# Side-chain swaps in a minibinder directed at a PASTA domain

The binder covers a surface built from strands and their adjoining loops, where exposed tyrosines and a phenylalanine lie among charged side chains. This surface belongs to a PASTA domain-containing protein from Citroniella saccharovorans. The 89-residue minibinder meets it with helix 2, helix 3 and the loop between them. All structures and effects on binding described here come from computation, not experiment.

Target sequence: MTENNLIGKVEVPDILNLKFKDARSILDSMHLSYDEHKGDSVISYQKPSAGFYVEEGSYIYIETNE

Starting binder: QSESRESPAYLEFLRLQREIHELMKEMPRSKDLRRLVDRFWDNQQRAAELAAEEGELSDEEWQEFVAEEESIYRELLILREEQRKRRAQ

Predicted starting complex, target first:
């Protein structure tokens, strides 16, 4: 079976407990979108969870501890 | 995704997903928003799990997930309006 259902799909990374600036680098490299947070703030919540497959350009919802 | 492109409900599922994401980007973080975000991704995960299990969902199956998206979207709009009213006070 081919992986055609995964063409253009990206596995969501685990960005919990990273500083936002470090998560931003990962998300940018994976072509995922997000809203901007303070670079030194620590990510406390993400959706979808790590391991979920999404389309390129998909929005990752983020909260930080500030 | 190509095999589902003729399902009207699947196309609506994708459209609502985009609309919901755009709302979430602009809304202040709050416990109420987080609960709706959780509901949204629970729905997305259930759809993905069922699709993996069945290989392809029927239009009727997609419609059930769309109905949940519609409910979430409506609640997001209500929450956004409440947030806007609080800022105007």
């Amino acid at each position: 079976m081919t992986e055609n259902n995964l063409i253009g799909k990206v596995e969501v990374p685990d960005i919990l407990n990273l500083k936002f600036k470090d998560a931003r680098s990962i998300l940018d490299s994976m072509h995922l979108s997000y809203d901007e947070h303070k670079g030194d703030s620590v990510i406390s919540y993400q959706k979808p969870s790590a391991g979920f497959y999404v389309e390129e350009g998909s929005y990752i919802y983020i909260e930080t501890n500030e | 995704q190509s095999e589902s492109r003729e399902s009207p409900a699947y196309l609506e599922f994708l459209r609502l997903q985009r609309e919901i994401h755009e709302l979430m980007k602009e809304m202040p973080r709050s416990k109420d928003l987080r609960r709706l975000v959780d509901r949204f991704w629970d729905n997305q995960q259930r759809a993905a799990e069922l699709a993996a299990e069945e290989g392809e969902l029927s239009d009727e199956e997609w419609q059930e997930f769309v109905a949940e998206e519609e409910s979430i979207y409506r609640e997001l709009l209500i929450l956004r309006e409440e947030q806007r009213k609080r800022r105007a006070q």

Each design is made from, and compared with, the parent sequence, meaning the best one up to that point. Swaps are always in the binder.

## Helix 2 beside target Y59

The first design combines L11→Q, K25→R and E69→D. Binder K25 rests against target Y59, while L11 and E69 make no lasting contact with the target. As a result of these swaps, predicted affinity increases, and this design becomes the parent sequence. R25 stays on Y59 and adds a hydrogen bond to target S33, although binder W41 loses touch with target V54. Arginine's broad, hydrogen-bonding tip may help, but its contribution cannot be separated from those of the other swaps.

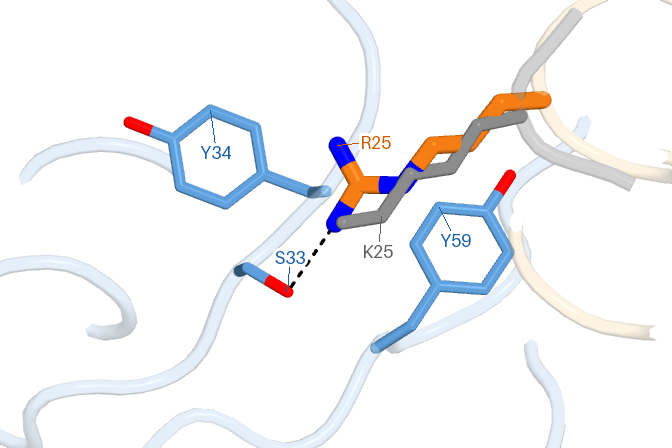
K25→R near target S33, Y34 and Y59, with the old side chain in gray, the new one in orange and target residues in blue. These views use one predicted model apiece and draw its polar contacts as dashes; some don't hold up in repeat predictions, and the text doesn't count them.

## Helix 3 along target Y45 and E63

The next design carries R34→M, D38→I and A52→Q. Binder R34 lies against target Y45 and forms a salt bridge with E63. Binder D38 hydrogen-bonds to the same tyrosine and pairs with target K47, while A52 has no stable partner on the target. Under these swaps, predicted affinity goes down sharply. No reliable bound arrangement emerges, so new contacts cannot be assigned. A plausible cause is that nonpolar methionine and isoleucine cannot replace either charge pair.

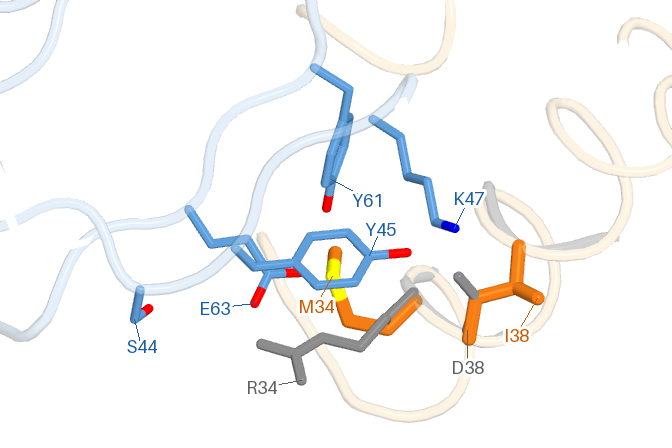
R34→M and D38→I, overlaid on the parent's pose, with target Y45, K47, Y61 and E63.

Another design brings together M24→F, R34→V and A52→S. Binder M24 only grazes target Y59 and Y61, R34 engages Y45 and E63, and A52 makes no regular contact. Scored against the parent sequence, the variant is predicted to bind far worse. Its placement on the target is again uncertain. Losing R34 is a suspect shared with the previous design, but both also alter A52, and the bulky phenylalanine could crowd the tyrosines.

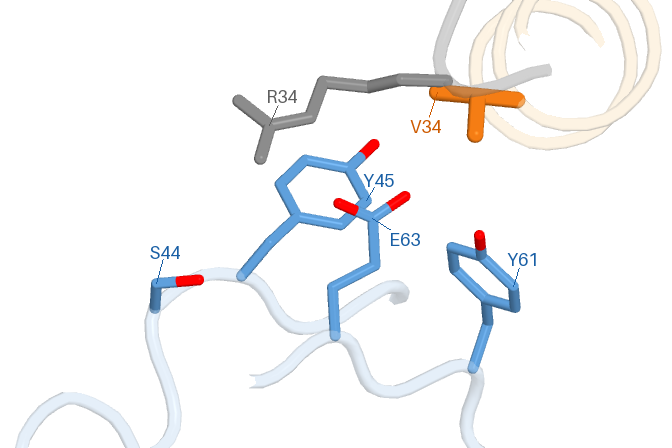
R34→V with target S44, Y45, Y61 and E63.

## The connecting loop and target Y61

H21→Y, R25→P and R29→E are introduced together. Binder H21 and R25 both lean on target Y59, and R25 also bonds to S33. In the loop, binder R29 forms a salt bridge with target D35, hydrogen-bonds to Y59 and the backbone of I62, and lies across Y61 and E63. These swaps yield a much looser binder in the prediction. The model cannot settle on a trustworthy complex. Proline may distort helix 2, and glutamate would put a negative charge near the acidic D35 and E63.

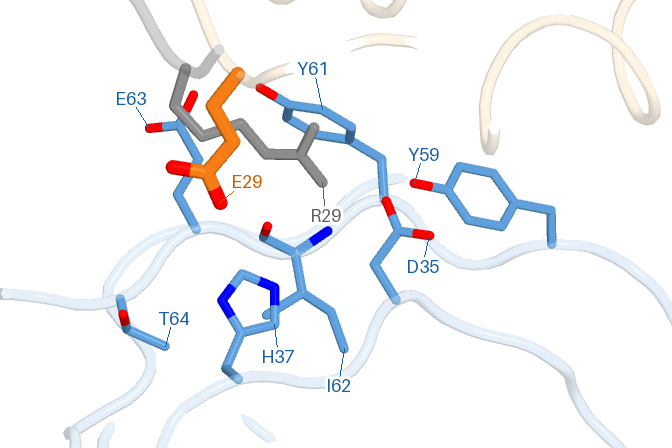
R29→E with target D35, Y59, Y61, I62 and E63.

The following design combines H21→Q, R29→V and S30→G. Binder H21 sits on target Y59, R29 holds the polar network around D35, and S30 just brushes E63. The combination is predicted to favor complex formation, and it becomes the parent sequence.

Q21 now touches target S58 and hydrogen-bonds to the backbone of Y59. V29 lies against Y61 and E63, and the backbone of G30 hydrogen-bonds to Y61. Nearby, binder M24 settles onto Y59, R34 reaches Y61 and W41 regains V54, while R25 loses its bond to S33. The R29 salt bridge is thus dispensable in this setting, perhaps because a compact loop fits more closely around Y61.

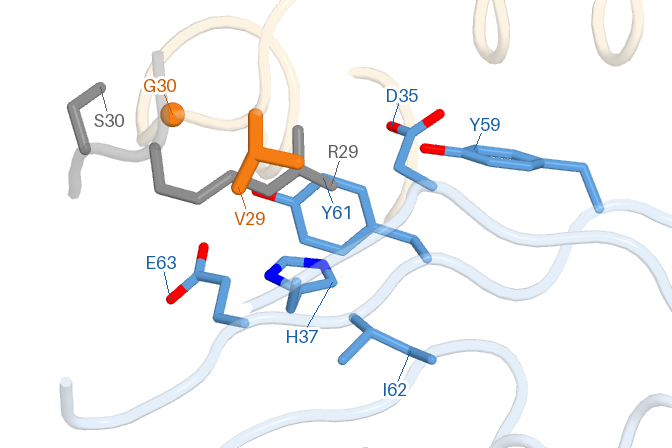
R29→V and S30→G with target D35, Y59, Y61 and E63.

M27→I, made alone, replaces a loop methionine that lightly touches target D35. As a result, computed affinity increases, and I27 is carried forward in the parent sequence. The isoleucine has no persistent target contact, so the contacts do not explain the gain. Its branched side chain might steady the loop.

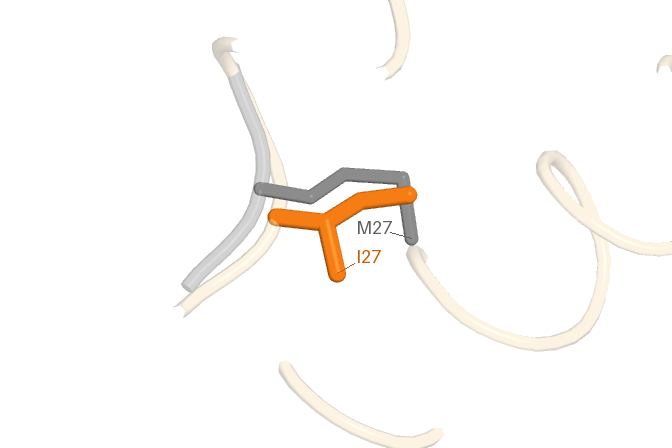
M27→I, with no target residue close enough to be drawn.

## The rim at target F52 and positions outside the interface

One design joins Q45→E, A51→V and I78→A. Binder Q45 rests on target F52, whereas A51 in helix 3 and I78 in helix 4 do not engage the target. Under these swaps, predicted affinity holds steady, and the parent sequence is retained. E45 keeps the contact with F52, and V51 and A78 remain outside the interface.

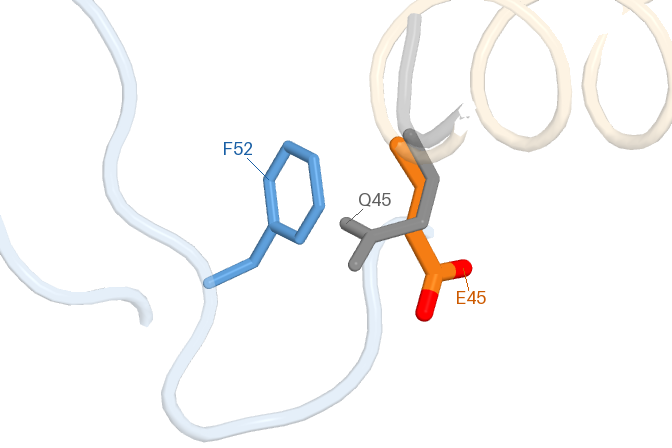
Q45→E beside target F52.

A51→V is then tested alone, at a position with no target partner. Scored against the parent sequence, its predicted binding is equivalent, and the swap is not kept. Valine likewise forms no lasting contact, which probably explains why its extra bulk makes little difference.

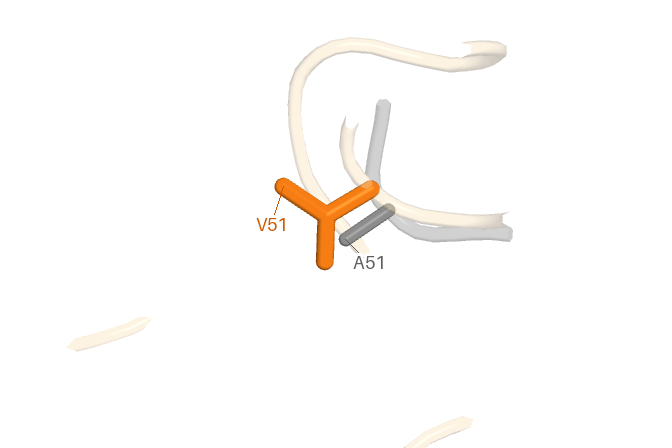
A51→V, with no target residue within drawing range.

Q45→E is also tested alone, replacing the glutamine that lies on target F52. It yields a binder predicted to match the parent sequence, which stays in place. Glutamate rests on the same ring. The two side chains have nearly the same shape, suggesting that this contact depends more on their shared carbon stem than on charge.

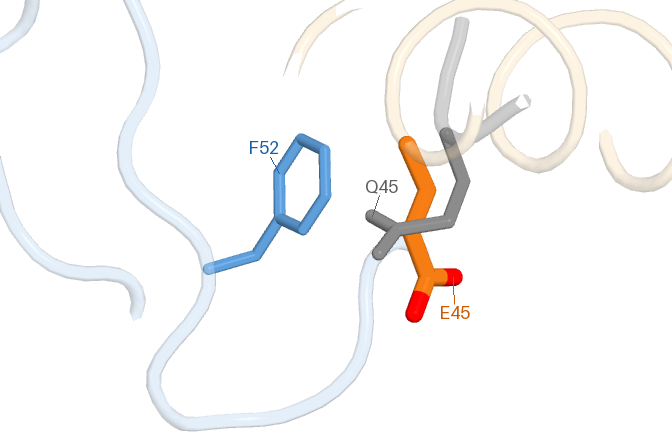
The single swap Q45→E with target F52.

E26→Q removes a negative charge from a helix 2 position that has no steady hold on the target. The swap is expected to leave complex formation unaffected and is not adopted. Q26 also finds no partner, so charge here appears to matter little.

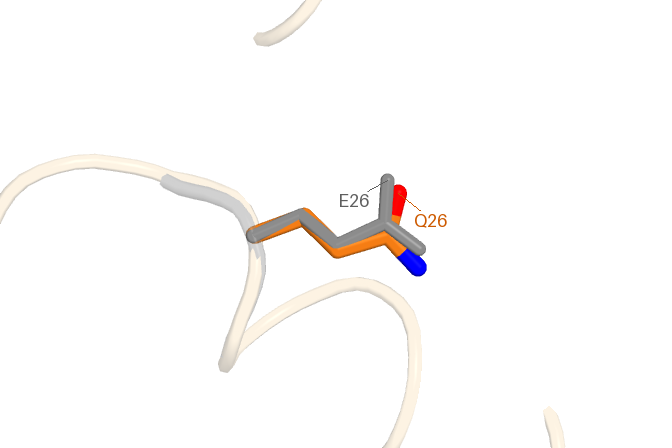
E26→Q, with no target residue near enough to show.

E19→Q, R35→A and E64→G replace charged residues in helices 2, 3 and 4, none of which has a stable target contact. With these swaps, modelled affinity holds, and the parent sequence is unchanged. The replacements make no contacts either. Although R35 directly follows R34, the turn of the helix presumably points it away from the target.

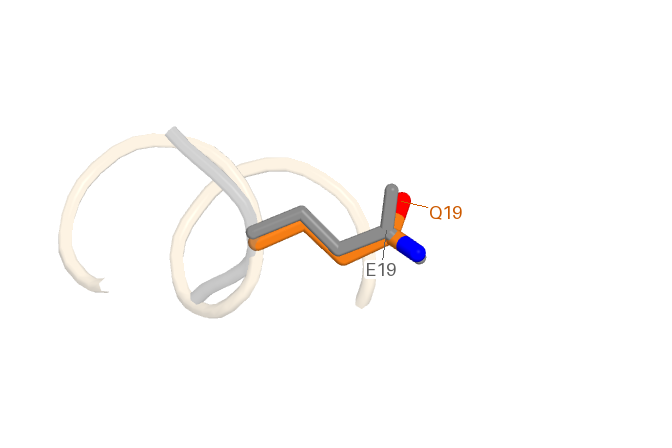
E19→Q, with no target residue in its immediate surroundings.

## The tyrosine cluster and the patch around target P48

G30→S restores the starting residue at the loop position whose backbone hydrogen-bonds to target Y61. Under this swap, predicted affinity goes down, so glycine is retained. S30 only skims Y61, and the hydrogen bond is gone. Glycine, lacking a side chain, probably permits a closer approach or a backbone angle that serine disfavors. This single reversal supports a role for G30 in the earlier gain from the swaps at positions 21, 29 and 30.

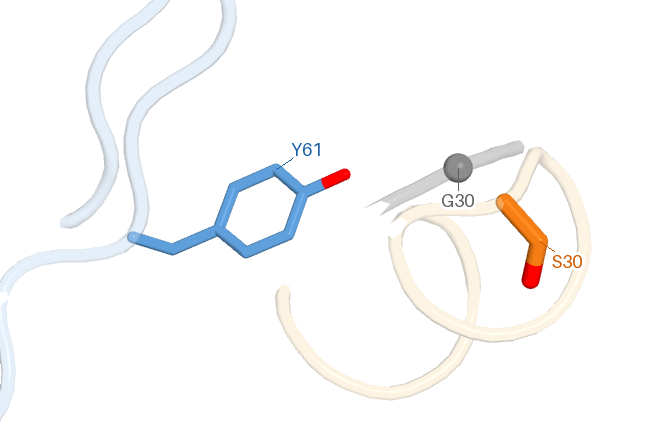
G30→S beside target Y61.

The next design contains Q1→V, R25→Y and R34→T. Binder Q1 has no target partner, R25 lies on target Y59, and R34 touches Y45 and Y61 while pairing with E63. Compared with the parent sequence, its computed binding is far worse. Y25 rests against D35 and Y59. T34 touches Y45, Y61 and E63 and hydrogen-bonds to the latter pair, but cannot form a salt bridge. Neutral hydrogen bonds may be a poor substitute for that charge pair, although the tyrosine at position 25 could also be responsible.

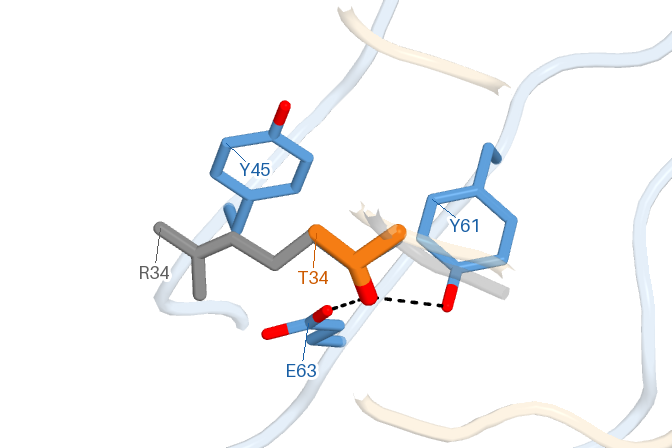
R34→T with target Y45, Y61 and E63.

L33→N, W41→F and Q45→V all fall in helix 3. Binder L33 presses on target Y61, W41 spans K47, P48, F52 and V54, and Q45 touches F52. Together, the swaps yield a far looser binder by prediction. No dependable pose is obtained. Asparagine is more polar than leucine and phenylalanine is smaller than tryptophan, so nonpolar packing may be weakened at two sites at once.

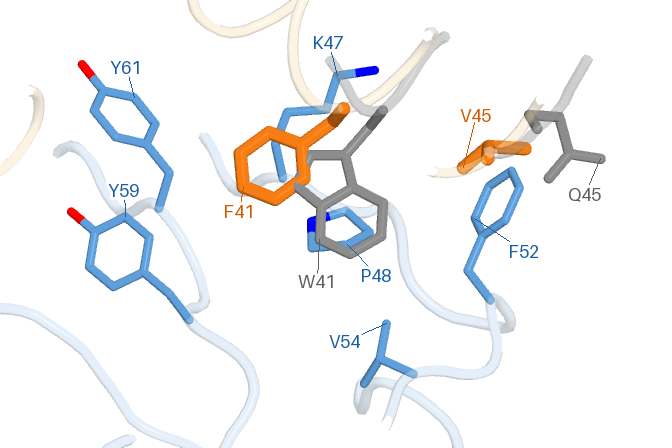
W41→F and Q45→V with target K47, P48, F52 and V54.

L33→Q changes only the leucine that presses on target Y61. This swap is predicted to strongly disfavor complex formation. Q33 still meets Y61, and binder D42 gains a salt bridge with target K47, but binder Q21 no longer packs against Y59. The likely problem is a polar amide where the tyrosine ring was covered by hydrocarbon. Keeping a contact does not guarantee keeping its value.

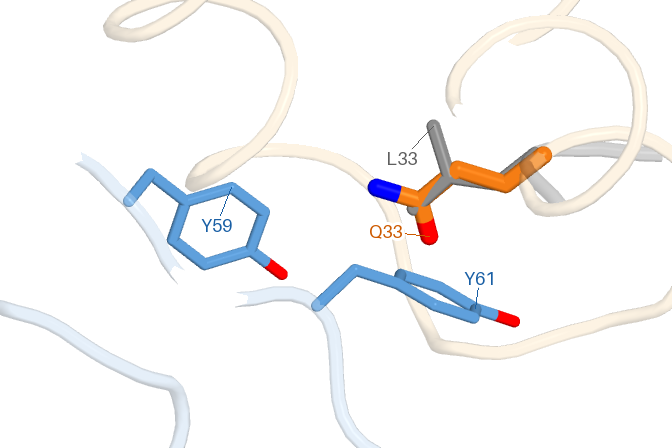
L33→Q with target Y59 and Y61.

W41→L replaces the tryptophan that spreads over target K47, P48, F52 and V54. As a result, predicted affinity decreases steeply. L41 reaches only K47, and the binder shifts on the target. Binder Q21 loses its hydrogen bond to the Y59 backbone, R25 moves from Y59 to D35, and V29 leaves Y61. Leucine seems too small to fill the patch, and these distant losses suggest that the broad indole ring helps position the whole binder.

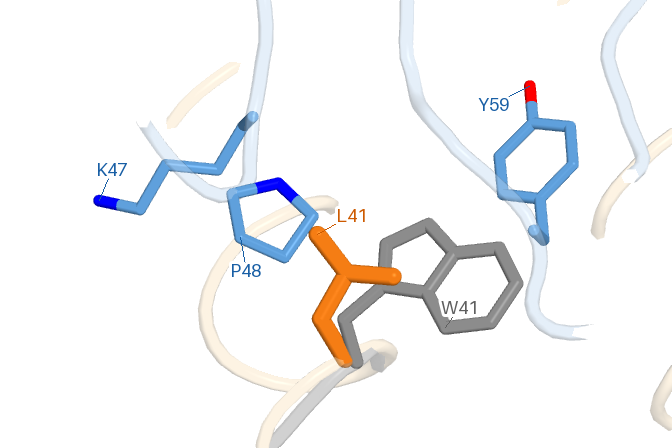
W41→L with target K47, P48 and Y59, the parent binder overlaid on the variant's pose.

## What the target asks of a binder

The best design is the one produced by M27→I, which also inherits L11→Q, H21→Q, K25→R, R29→V, S30→G and E69→D. It is predicted to bind far better than the starting binder, and its interface is modelled with confidence.

Final binder: QSESRESPAYQEFLRLQREIQELMREIPVGKDLRRLVDRFWDNQQRAAELAAEEGELSDEEWQEFVAEDESIYRELLILREEQRKRRAQ

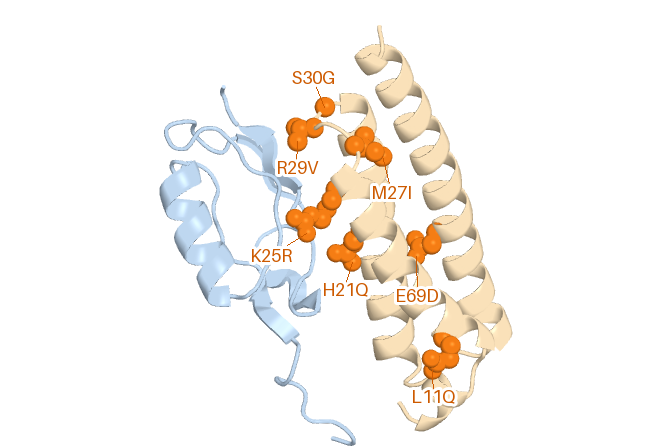
The final complex, with the target in pale blue, the binder in pale orange and side chains that differ from the start as orange spheres.

The predictions favor a large aromatic residue, tryptophan, at binder position 41 to cover target K47, P48, F52 and V54. They also favor nonpolar packing around target Y61, supplied by L33 along with V29 and V37, and a glycine at position 30 whose backbone can bond to that tyrosine. Single swaps support W41, L33 and G30 directly, and also favor isoleucine over methionine at position 27.

The preferred design keeps R34 paired with target E63 and D38 bonded to target Y45. Every design that replaces R34 fares much worse in the predictions, though always with other swaps present. Binder Q21, M24 and R25 cover target Y59, while position 45 accepts glutamine or glutamate against F52.

The predictions argue against shrinking W41, making position 33 polar or putting serine back at position 30. Less conclusively, they warn against removing the charges at positions 34 and 38, placing proline in helix 2 or bringing an acidic residue to position 29.